Shaping an antibody against a DksA C4-type domain-containing protein

How does an antibody grip a surface where glutamates, an arginine, cysteines and glycines lie side by side? This site on a DksA C4-type domain-containing protein spans loops and nearby helices, mixing charges, exposed backbone and nonpolar patches. Covering it displaces water, and any polar group that becomes buried needs a new partner.

Target sequence: MGKDRLFQRLNIAERDQGFEYYVDELLEEECLEGGAVIGIAKQIVSKGVPSLSELQLRTFINHGIWEHYYLEECGRCGEEIPWSEMRFALEHGNCSYCQHKIDKDE

Starting antibody Fv: VH: DVKLVESGGGLVKLGGSLKLSCAASGFDLNEYLMSWVRQTPEKRLELVAVILAGKDDTYYPDTVKGRFTISRDNAQNTLYLQMSSLKSEDTALYYCARVIDIYSMQFIYWGQGTTLTVSS VL: DVVMTQTPLSLPVSLGDQASISCRSSQSYVFPNGDTYLHWYLQKPGQSPKLLIYKVSERASGVPDRFSGSGSGTDFTLKISRVEAEDLGVYFCSQGTKALATFGGGTKLEIK

Predicted starting complex, target first:
Amino acid sequence: MGKDRLFQRLNIAERDQGFEYYVDELLEEECLEGGAVIGIAKQIVSKGVPSLSELQLRTFINHGIWEHYYLEECGRCGEEIPWSEMRFALEHGNCSYCQHKIDKDE
Amino acid sequence: DVKLVESGGGLVKLGGSLKLSCAASGFDLNEYLMSWVRQTPEKRLELVAVILAGKDDTYYPDTVKGRFTISRDNAQNTLYLQMSSLKSEDTALYYCARVIDIYSMQFIYWGQGTTLTVSS
Amino acid sequence: DVVMTQTPLSLPVSLGDQASISCRSSQSYVFPNGDTYLHWYLQKPGQSPKLLIYKVSERASGVPDRFSGSGSGTDFTLKISRVEAEDLGVYFCSQGTKALATFGGGTKLEIK
Repeated sequence: MGKDRLFQRLNIAERDQGFEYYVDELLEEECLEGGAVIGIAKQIVSKGVPSLSELQLRTFINHGIWEHYYLEECGRCGEEIPWSEMRFALEHGNCSYCQHKIDKDE
Repeated sequence: DVKLVESGGGLVKLGGSLKLSCAASGFDLNEYLMSWVRQTPEKRLELVAVILAGKDDTYYPDTVKGRFTISRDNAQNTLYLQMSSLKSEDTALYYCARVIDIYSMQFIYWGQGTTLTVSS
Repeated sequence: DVVMTQTPLSLPVSLGDQASISCRSSQSYVFPNGDTYLHWYLQKPGQSPKLLIYKVSERASGVPDRFSGSGSGTDFTLKISRVEAEDLGVYFCSQGTKALATFGGGTKLEIK
């Protein structure tokens, strides 16, 4: 369900620089575990998601990022989190704009 | 000052319908998550509906899903709860409450409530 | 669904006593950043609930430092170091999950 939406978000014909950068950060910080996941992550960074098989992409979603490294929507506005804001949103539950609004009202 | 005032409660027969209102002042309703929380005669608190800021995305617990609808009128700055197929267990004091976000689920402002009584 | 269990249901005290209220959840839930969205509310007689403690231990604005929250996993505690008359009422814990929340059954703090 939510994993299928993430699959659809990533399974596009064009490379996504934002996602590739995010995956590279996860690699550099040693956040990812498992030989298959790390190998797929390196392929994403070097060649992009379009280079993956469907099975490889589902493996990366299910075992790489779903549990700890993905937040689908902002907790205030419900909008999809851009990859450039993913670390911020995992920390706060909200995109930067919405978090500013919450903090201003406190 | 933030203020929430509920209204529209009353006595309704089993299977009936009723629409509650919550007038908000001191803030734009459209910019905040809003909710309805009810307090049963046994004093238990139960969340019954949530609506997200700026969008009409809504969430309901299974106990009321399909029977209750949360909505708002931004021009009148008013939140609504449309209830149908009412059951005896829906008898409660209904509060509207402002929520920070869908992950924390902190209820930071509450109205004084309006009472629904469902009778046989 | 998460079930929240509070004990005791009633807590009679004398003014100046220390009070301790327990909240236990049926499931541990921790947000990716390490936060637990376990909150405490006080409902004074004739009033609506008011946020008292959020995220286990953070005091809401205007809440005196005699209130403290603690706990982790599934077990949480609210303590009042010296009970005052204004502290009387019913205390509720809650735990948030995505777009939903579950409340404990309440603990009535009352004079002996």

All structures and outcomes here are computed predictions, and none rests on measured binding. Residues are numbered sequentially along each chain, without an antibody numbering scheme. Antibody residues are labelled heavy or light, and each mutant is compared with the template, the best design so far.

1. Heavy D101G, in CDR-H3, is strongly disfavored by the calculation. The aspartate rests against target G75 and N94 and hydrogen-bonds to N94, whereas the mutant cannot be placed reliably. Glycine removes the side chain and may also loosen the loop, so either loss could matter.

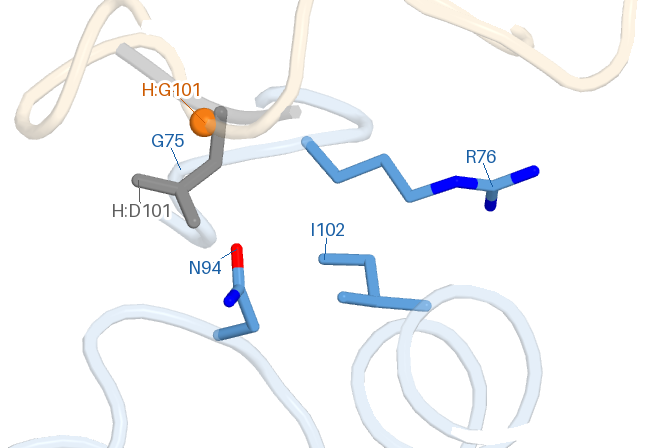
Heavy D101G is shown with target G75, R76, N94 and I102, with the old side chain gray, the new residue orange and the target blue. Only one of the repeated predictions is pictured each time, with dashes for its possible hydrogen bonds; the discussion ignores those that don't recur across predictions.

2. For heavy I100F, also in CDR-H3, the predicted effect is negative. Both side chains lie against target I102, so the larger ring finds no new partner. Elsewhere, light K98 gains a salt bridge to target E72 but approaches the like charge of target R5. These mixed changes leave the cause uncertain.

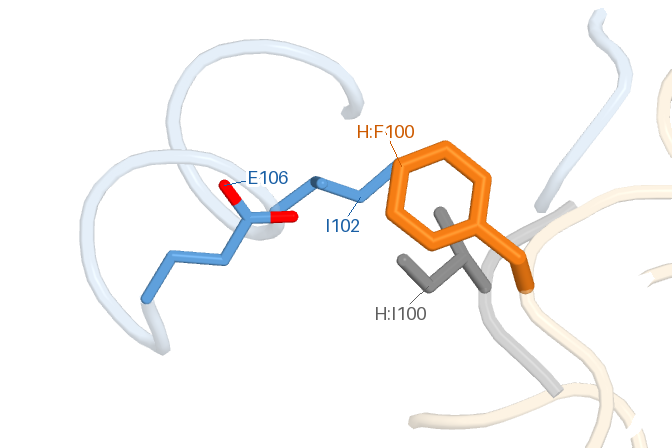
Heavy I100F is shown beside target I102 and E106.

3. Heavy I100K comes out about level with the template, which is retained. Lysine still touches target I102 and adds a salt bridge to target E106. Heavy Y59 gains a hydrogen bond to target E73 and light K98 pairs with target E72, but heavy D101 loses its bond to target N94. The gains and the loss may cancel.

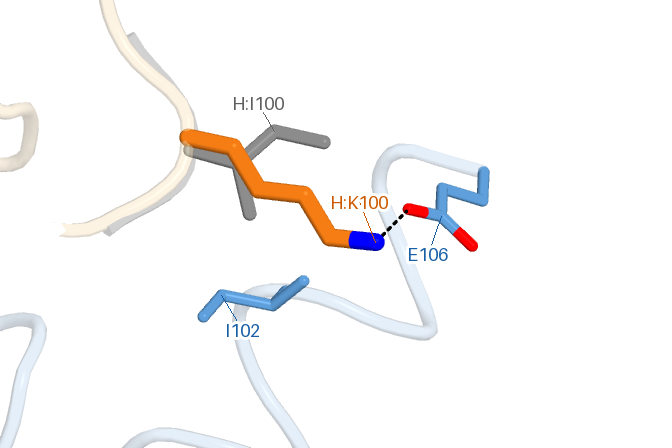
Heavy I100K appears with target I102 and E106.

4. Light F31H, in CDR-L1, comes out far behind in the prediction. Phenylalanine covers target L71 and G93, while histidine yields no dependable binding arrangement. A smaller, more polar ring is probably a poor match for this patch.

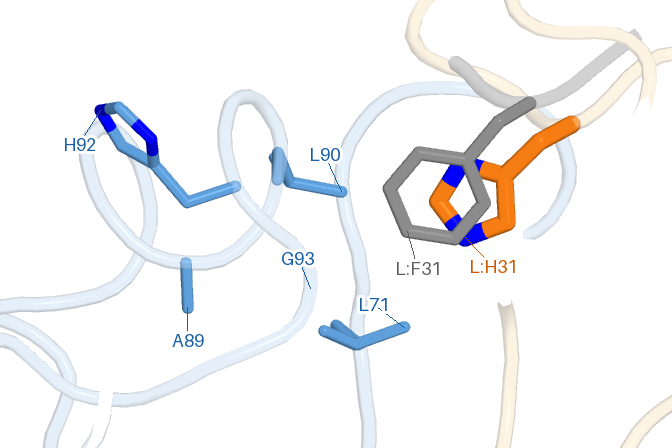
Light F31H is drawn with target L71, A89, L90, H92 and G93.

5. Heavy L33A together with light P32I is favored by the calculation, and both substitutions enter the template. In CDR-H1, alanine only grazes target R76, which leucine pressed against. Heavy L52 now meets target R76 and C77, and heavy A53 reaches C77. In CDR-L1, isoleucine keeps proline's contact with target L90 and adds target H68. Closer seating of CDR-H2 or wider light-chain coverage could help, but their contributions cannot be separated.

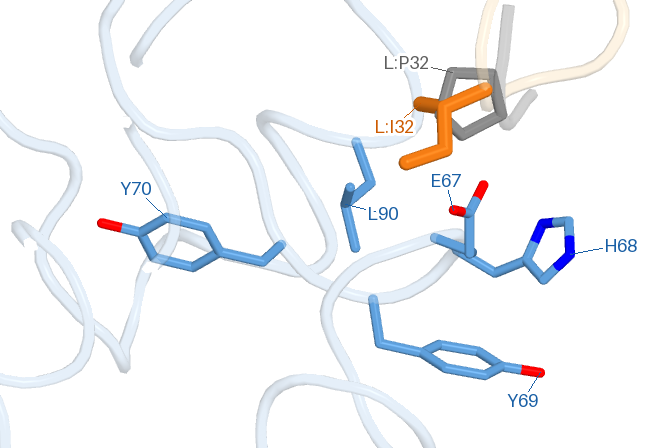
Light P32I is shown with target E67, H68, Y69, Y70 and L90.

6. Combining heavy D101G with light F31H has a large negative predicted effect. The template's contacts with target G75, N94, L71 and G93 give way to an uncertain placement. Each substitution was already disfavored alone, and the updated template does not rescue the pair.

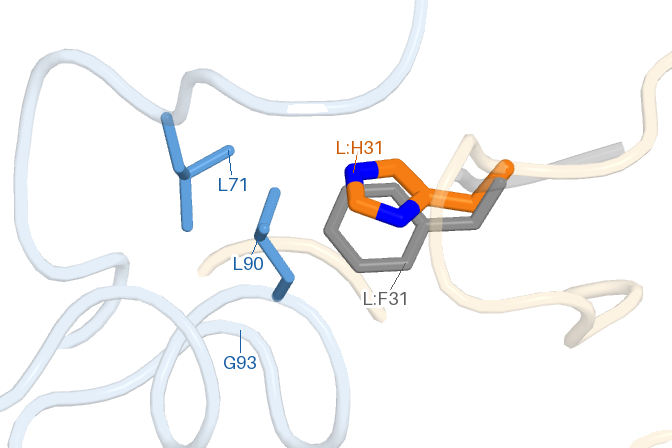
Light F31H is overlaid on the earlier design's pose beside target L71, L90 and G93.

7. Heavy Y103F, in CDR-H3, falls far behind in the prediction. The ring still sits against target L71, G75 and G93, but the hydrogen bond to the target E73 backbone disappears. Heavy Y32 also loses its hold on target D105. Since only a hydroxyl is removed, that group appears important for anchoring the loop.

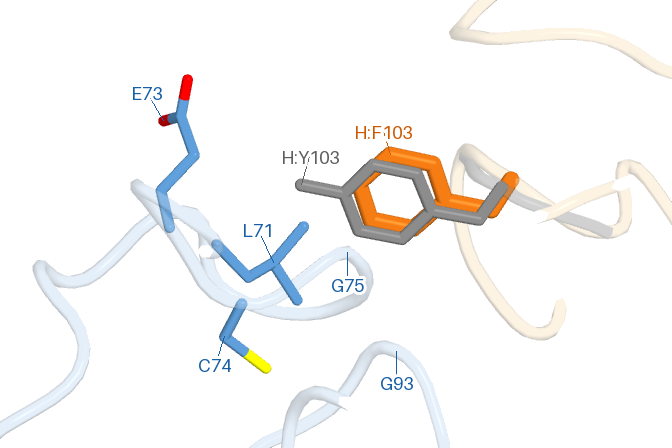
Heavy Y103F appears with target L71, E73, C74, G75 and G93.

8. The calculation strongly disfavors heavy Y103R. No trustworthy complex emerges to replace tyrosine's fit against the target. Arginine can donate hydrogen bonds, but its flexible, charged side chain presumably cannot reproduce the geometry of a ring bearing a hydroxyl.

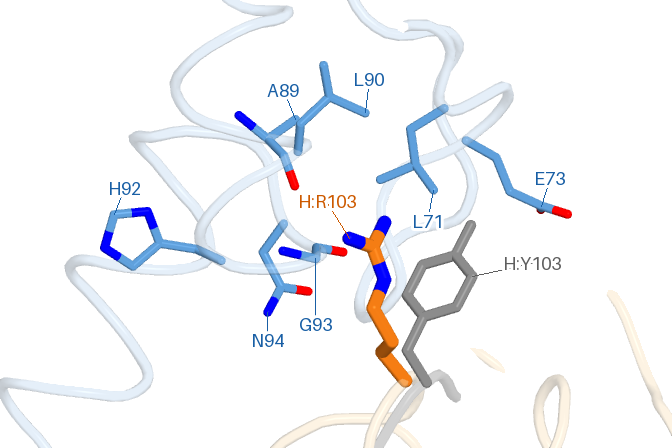
Heavy Y103R is overlaid on the earlier design's pose near target L71, E73, G93 and N94.

9. With heavy A33D, the predicted effect is strongly negative. Aspartate makes fuller contact with target R76 than alanine does, yet forms no salt bridge. Heavy L52 loses target R76 and C77, and heavy A53 loses C77, although heavy I100 gains contact with target E106. Filling this space seems to cost CDR-H2 its close fit.

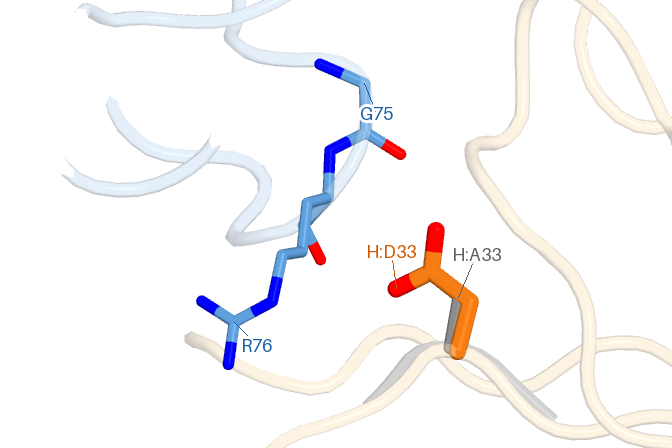
Heavy A33D is drawn beside target G75 and R76.

10. The mutant carrying heavy Y103V and light F31L comes out far behind in the prediction. Both original rings lean on target L71 and G93, and with smaller aliphatic replacements the antibody's position is unresolved. Hydrophobicity alone seems insufficient, though neither substitution can be blamed individually.

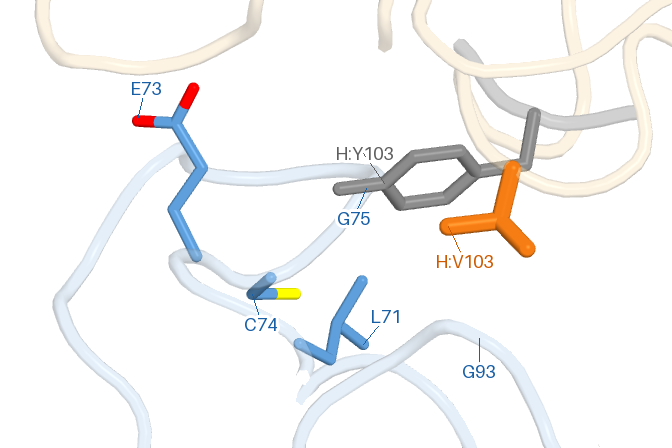
Heavy Y103V is shown with target L71, E73, C74, G75 and G93.

11. Heavy K55N, in CDR-H2, is roughly neutral in the prediction and is not carried forward. Lysine's contact with target E79 is exchanged for a backbone-to-backbone hydrogen bond with target C77, plus packing and a hydrogen bond at the target G78 backbone. Heavy A53 loses contact with C77, and the trade appears even.

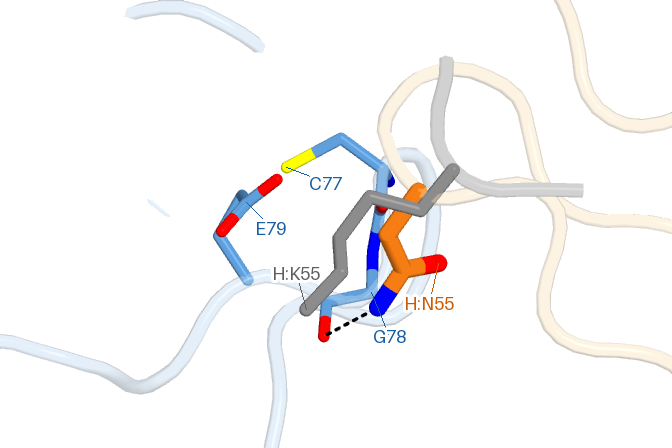
Heavy K55N appears beside target C77, G78 and E79.

12. Heavy I108T comes out ahead in the prediction and joins the template. Neither residue at this CDR-H3 position touches the target consistently, so contacts do not explain the gain. An indirect effect on loop shape is possible.

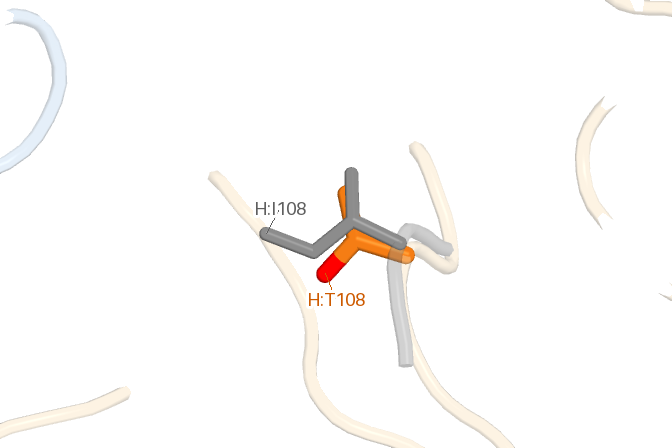
Heavy I108T is shown with no target residue near enough to draw.

13. Light F31A is heavily disfavored by the calculation. Alanine keeps no lasting contact with the target, probably because a methyl group cannot span the distance to target L71 and G93. A new salt bridge between heavy R98 and target E106 does not compensate.

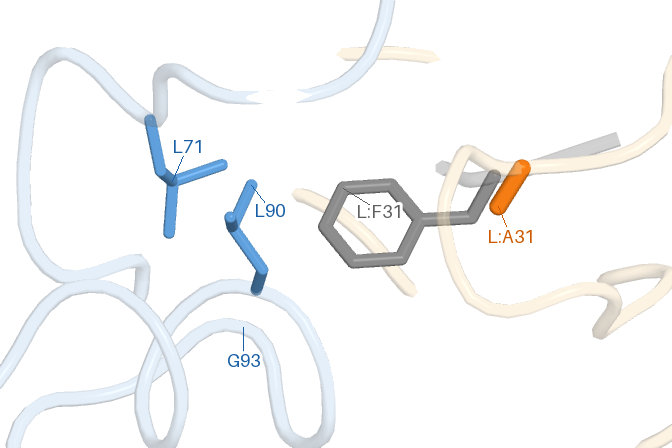
Light F31A is drawn with target L71, L90 and G93.

14. Pairing heavy L52F with light I32S gives a strongly negative predicted effect. In the template, the leucine covers target R76 and C77 and the isoleucine covers target H68 and L90. The mutant has no reliably modelled orientation. Crowding by the ring, lost nonpolar surface at the serine, or both could be responsible.

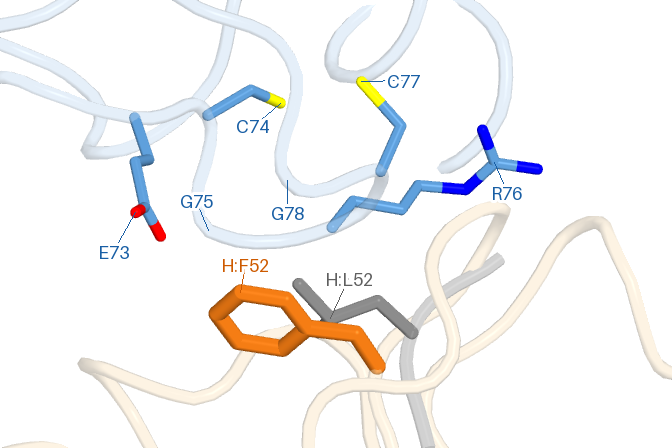
Heavy L52F is shown along the target loop from E73 to G78.

15. Heavy Y103H comes out behind in the prediction. Histidine keeps the hydrogen bond to the target E73 backbone, adds one to the target G93 backbone and still touches G75 and G93, but loses target L71. Light K98 also nears the like charge of target R5. Preserved hydrogen bonding may explain why the penalty is milder than with phenylalanine.

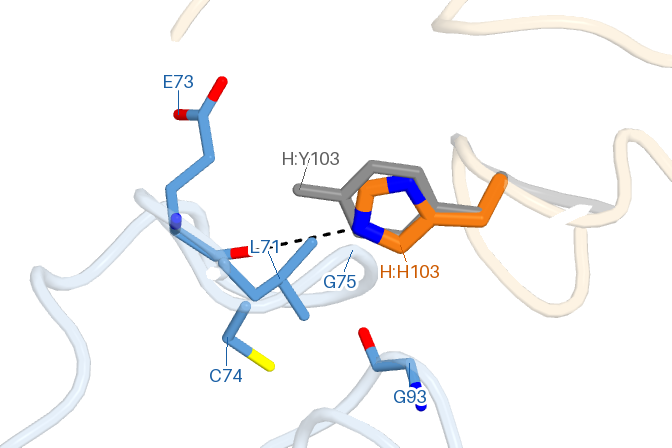
Heavy Y103H appears with target L71, E73, C74, G75 and G93.

16. For light F31Q, the predicted effect is large and negative. Glutamine does not maintain the ring's contacts with target L71 and G93, and light K98 stops packing against target E73. As with histidine and alanine, the likely problem is the loss of a broad nonpolar face.

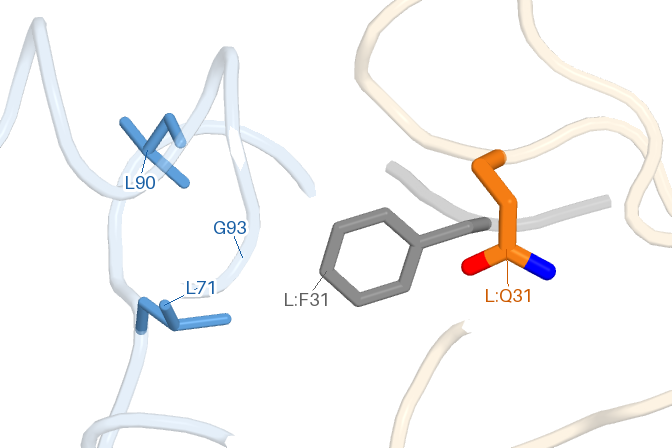
Light F31Q is shown beside target L71, L90 and G93.

17. Heavy G54R, in CDR-H2, is favored by the calculation and enters the template. Glycine has no persistent target contact, whereas arginine reaches target Y97. That packing may outweigh its closeness to the positive target R76 and several losses: the salt bridge from heavy E31 to target K101, and the packing of heavy A53 against target R76 and light K98 against target E73.

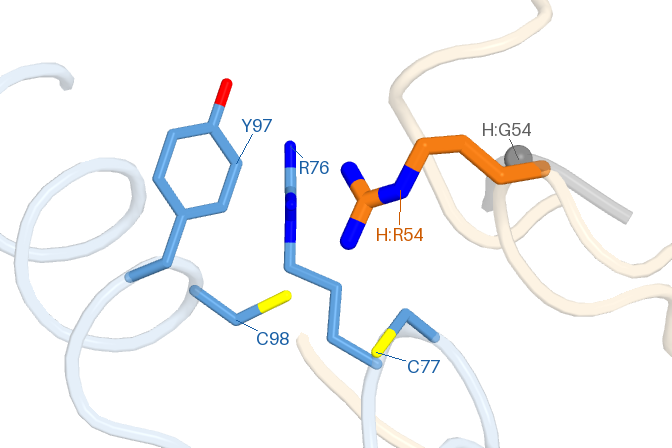
Heavy G54R is drawn with target R76, C77, Y97 and C98.

The best design overall carries heavy L33A, G54R and I108T with light P32I. It comes out far ahead of the starting antibody in the prediction, and its interface is modelled with confidence.

Final design: VH: DVKLVESGGGLVKLGGSLKLSCAASGFDLNEYAMSWVRQTPEKRLELVAVILARKDDTYYPDTVKGRFTISRDNAQNTLYLQMSSLKSEDTALYYCARVIDIYSMQFTYWGQGTTLTVSS VL: DVVMTQTPLSLPVSLGDQASISCRSSQSYVFINGDTYLHWYLQKPGQSPKLLIYKVSERASGVPDRFSGSGSGTDFTLKISRVEAEDLGVYFCSQGTKALATFGGGTKLEIK

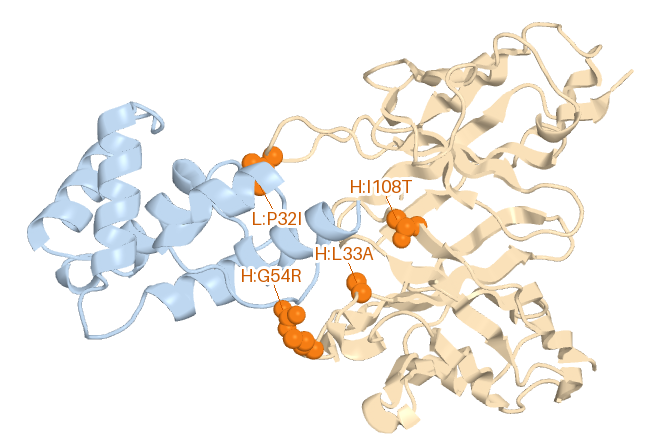
The final complex shows the target in pale blue and the antibody in pale orange, with side chains that differ from the start as orange spheres.

For this target, the predictions favor an interface built around heavy Y103, heavy D101 and light F31. Heavy 103 does best with a ring that both covers target L71 and hydrogen-bonds to the target E73 backbone. Heavy 101 favors aspartate, which bonds to target N94, over glycine. Light 31 favors a nonpolar aromatic ring against target L71 and G93. Backbone hydrogen bonds from heavy I102 to target G75 and from heavy A53 to target R76 complete the hold on the loop.

Around that core, the calculation favors a small heavy 33 together with isoleucine at light 32, keeping leucine at heavy 52. It also favors arginine at heavy 54, reaching target Y97, and threonine at heavy 108, for reasons that remain unclear. The predictions argue against replacing either central ring, placing aspartate at heavy 33 or introducing phenylalanine at heavy 100. Extra salt bridges and hydrogen bonds bring no predicted gain in the mutants that give up established contacts to make them.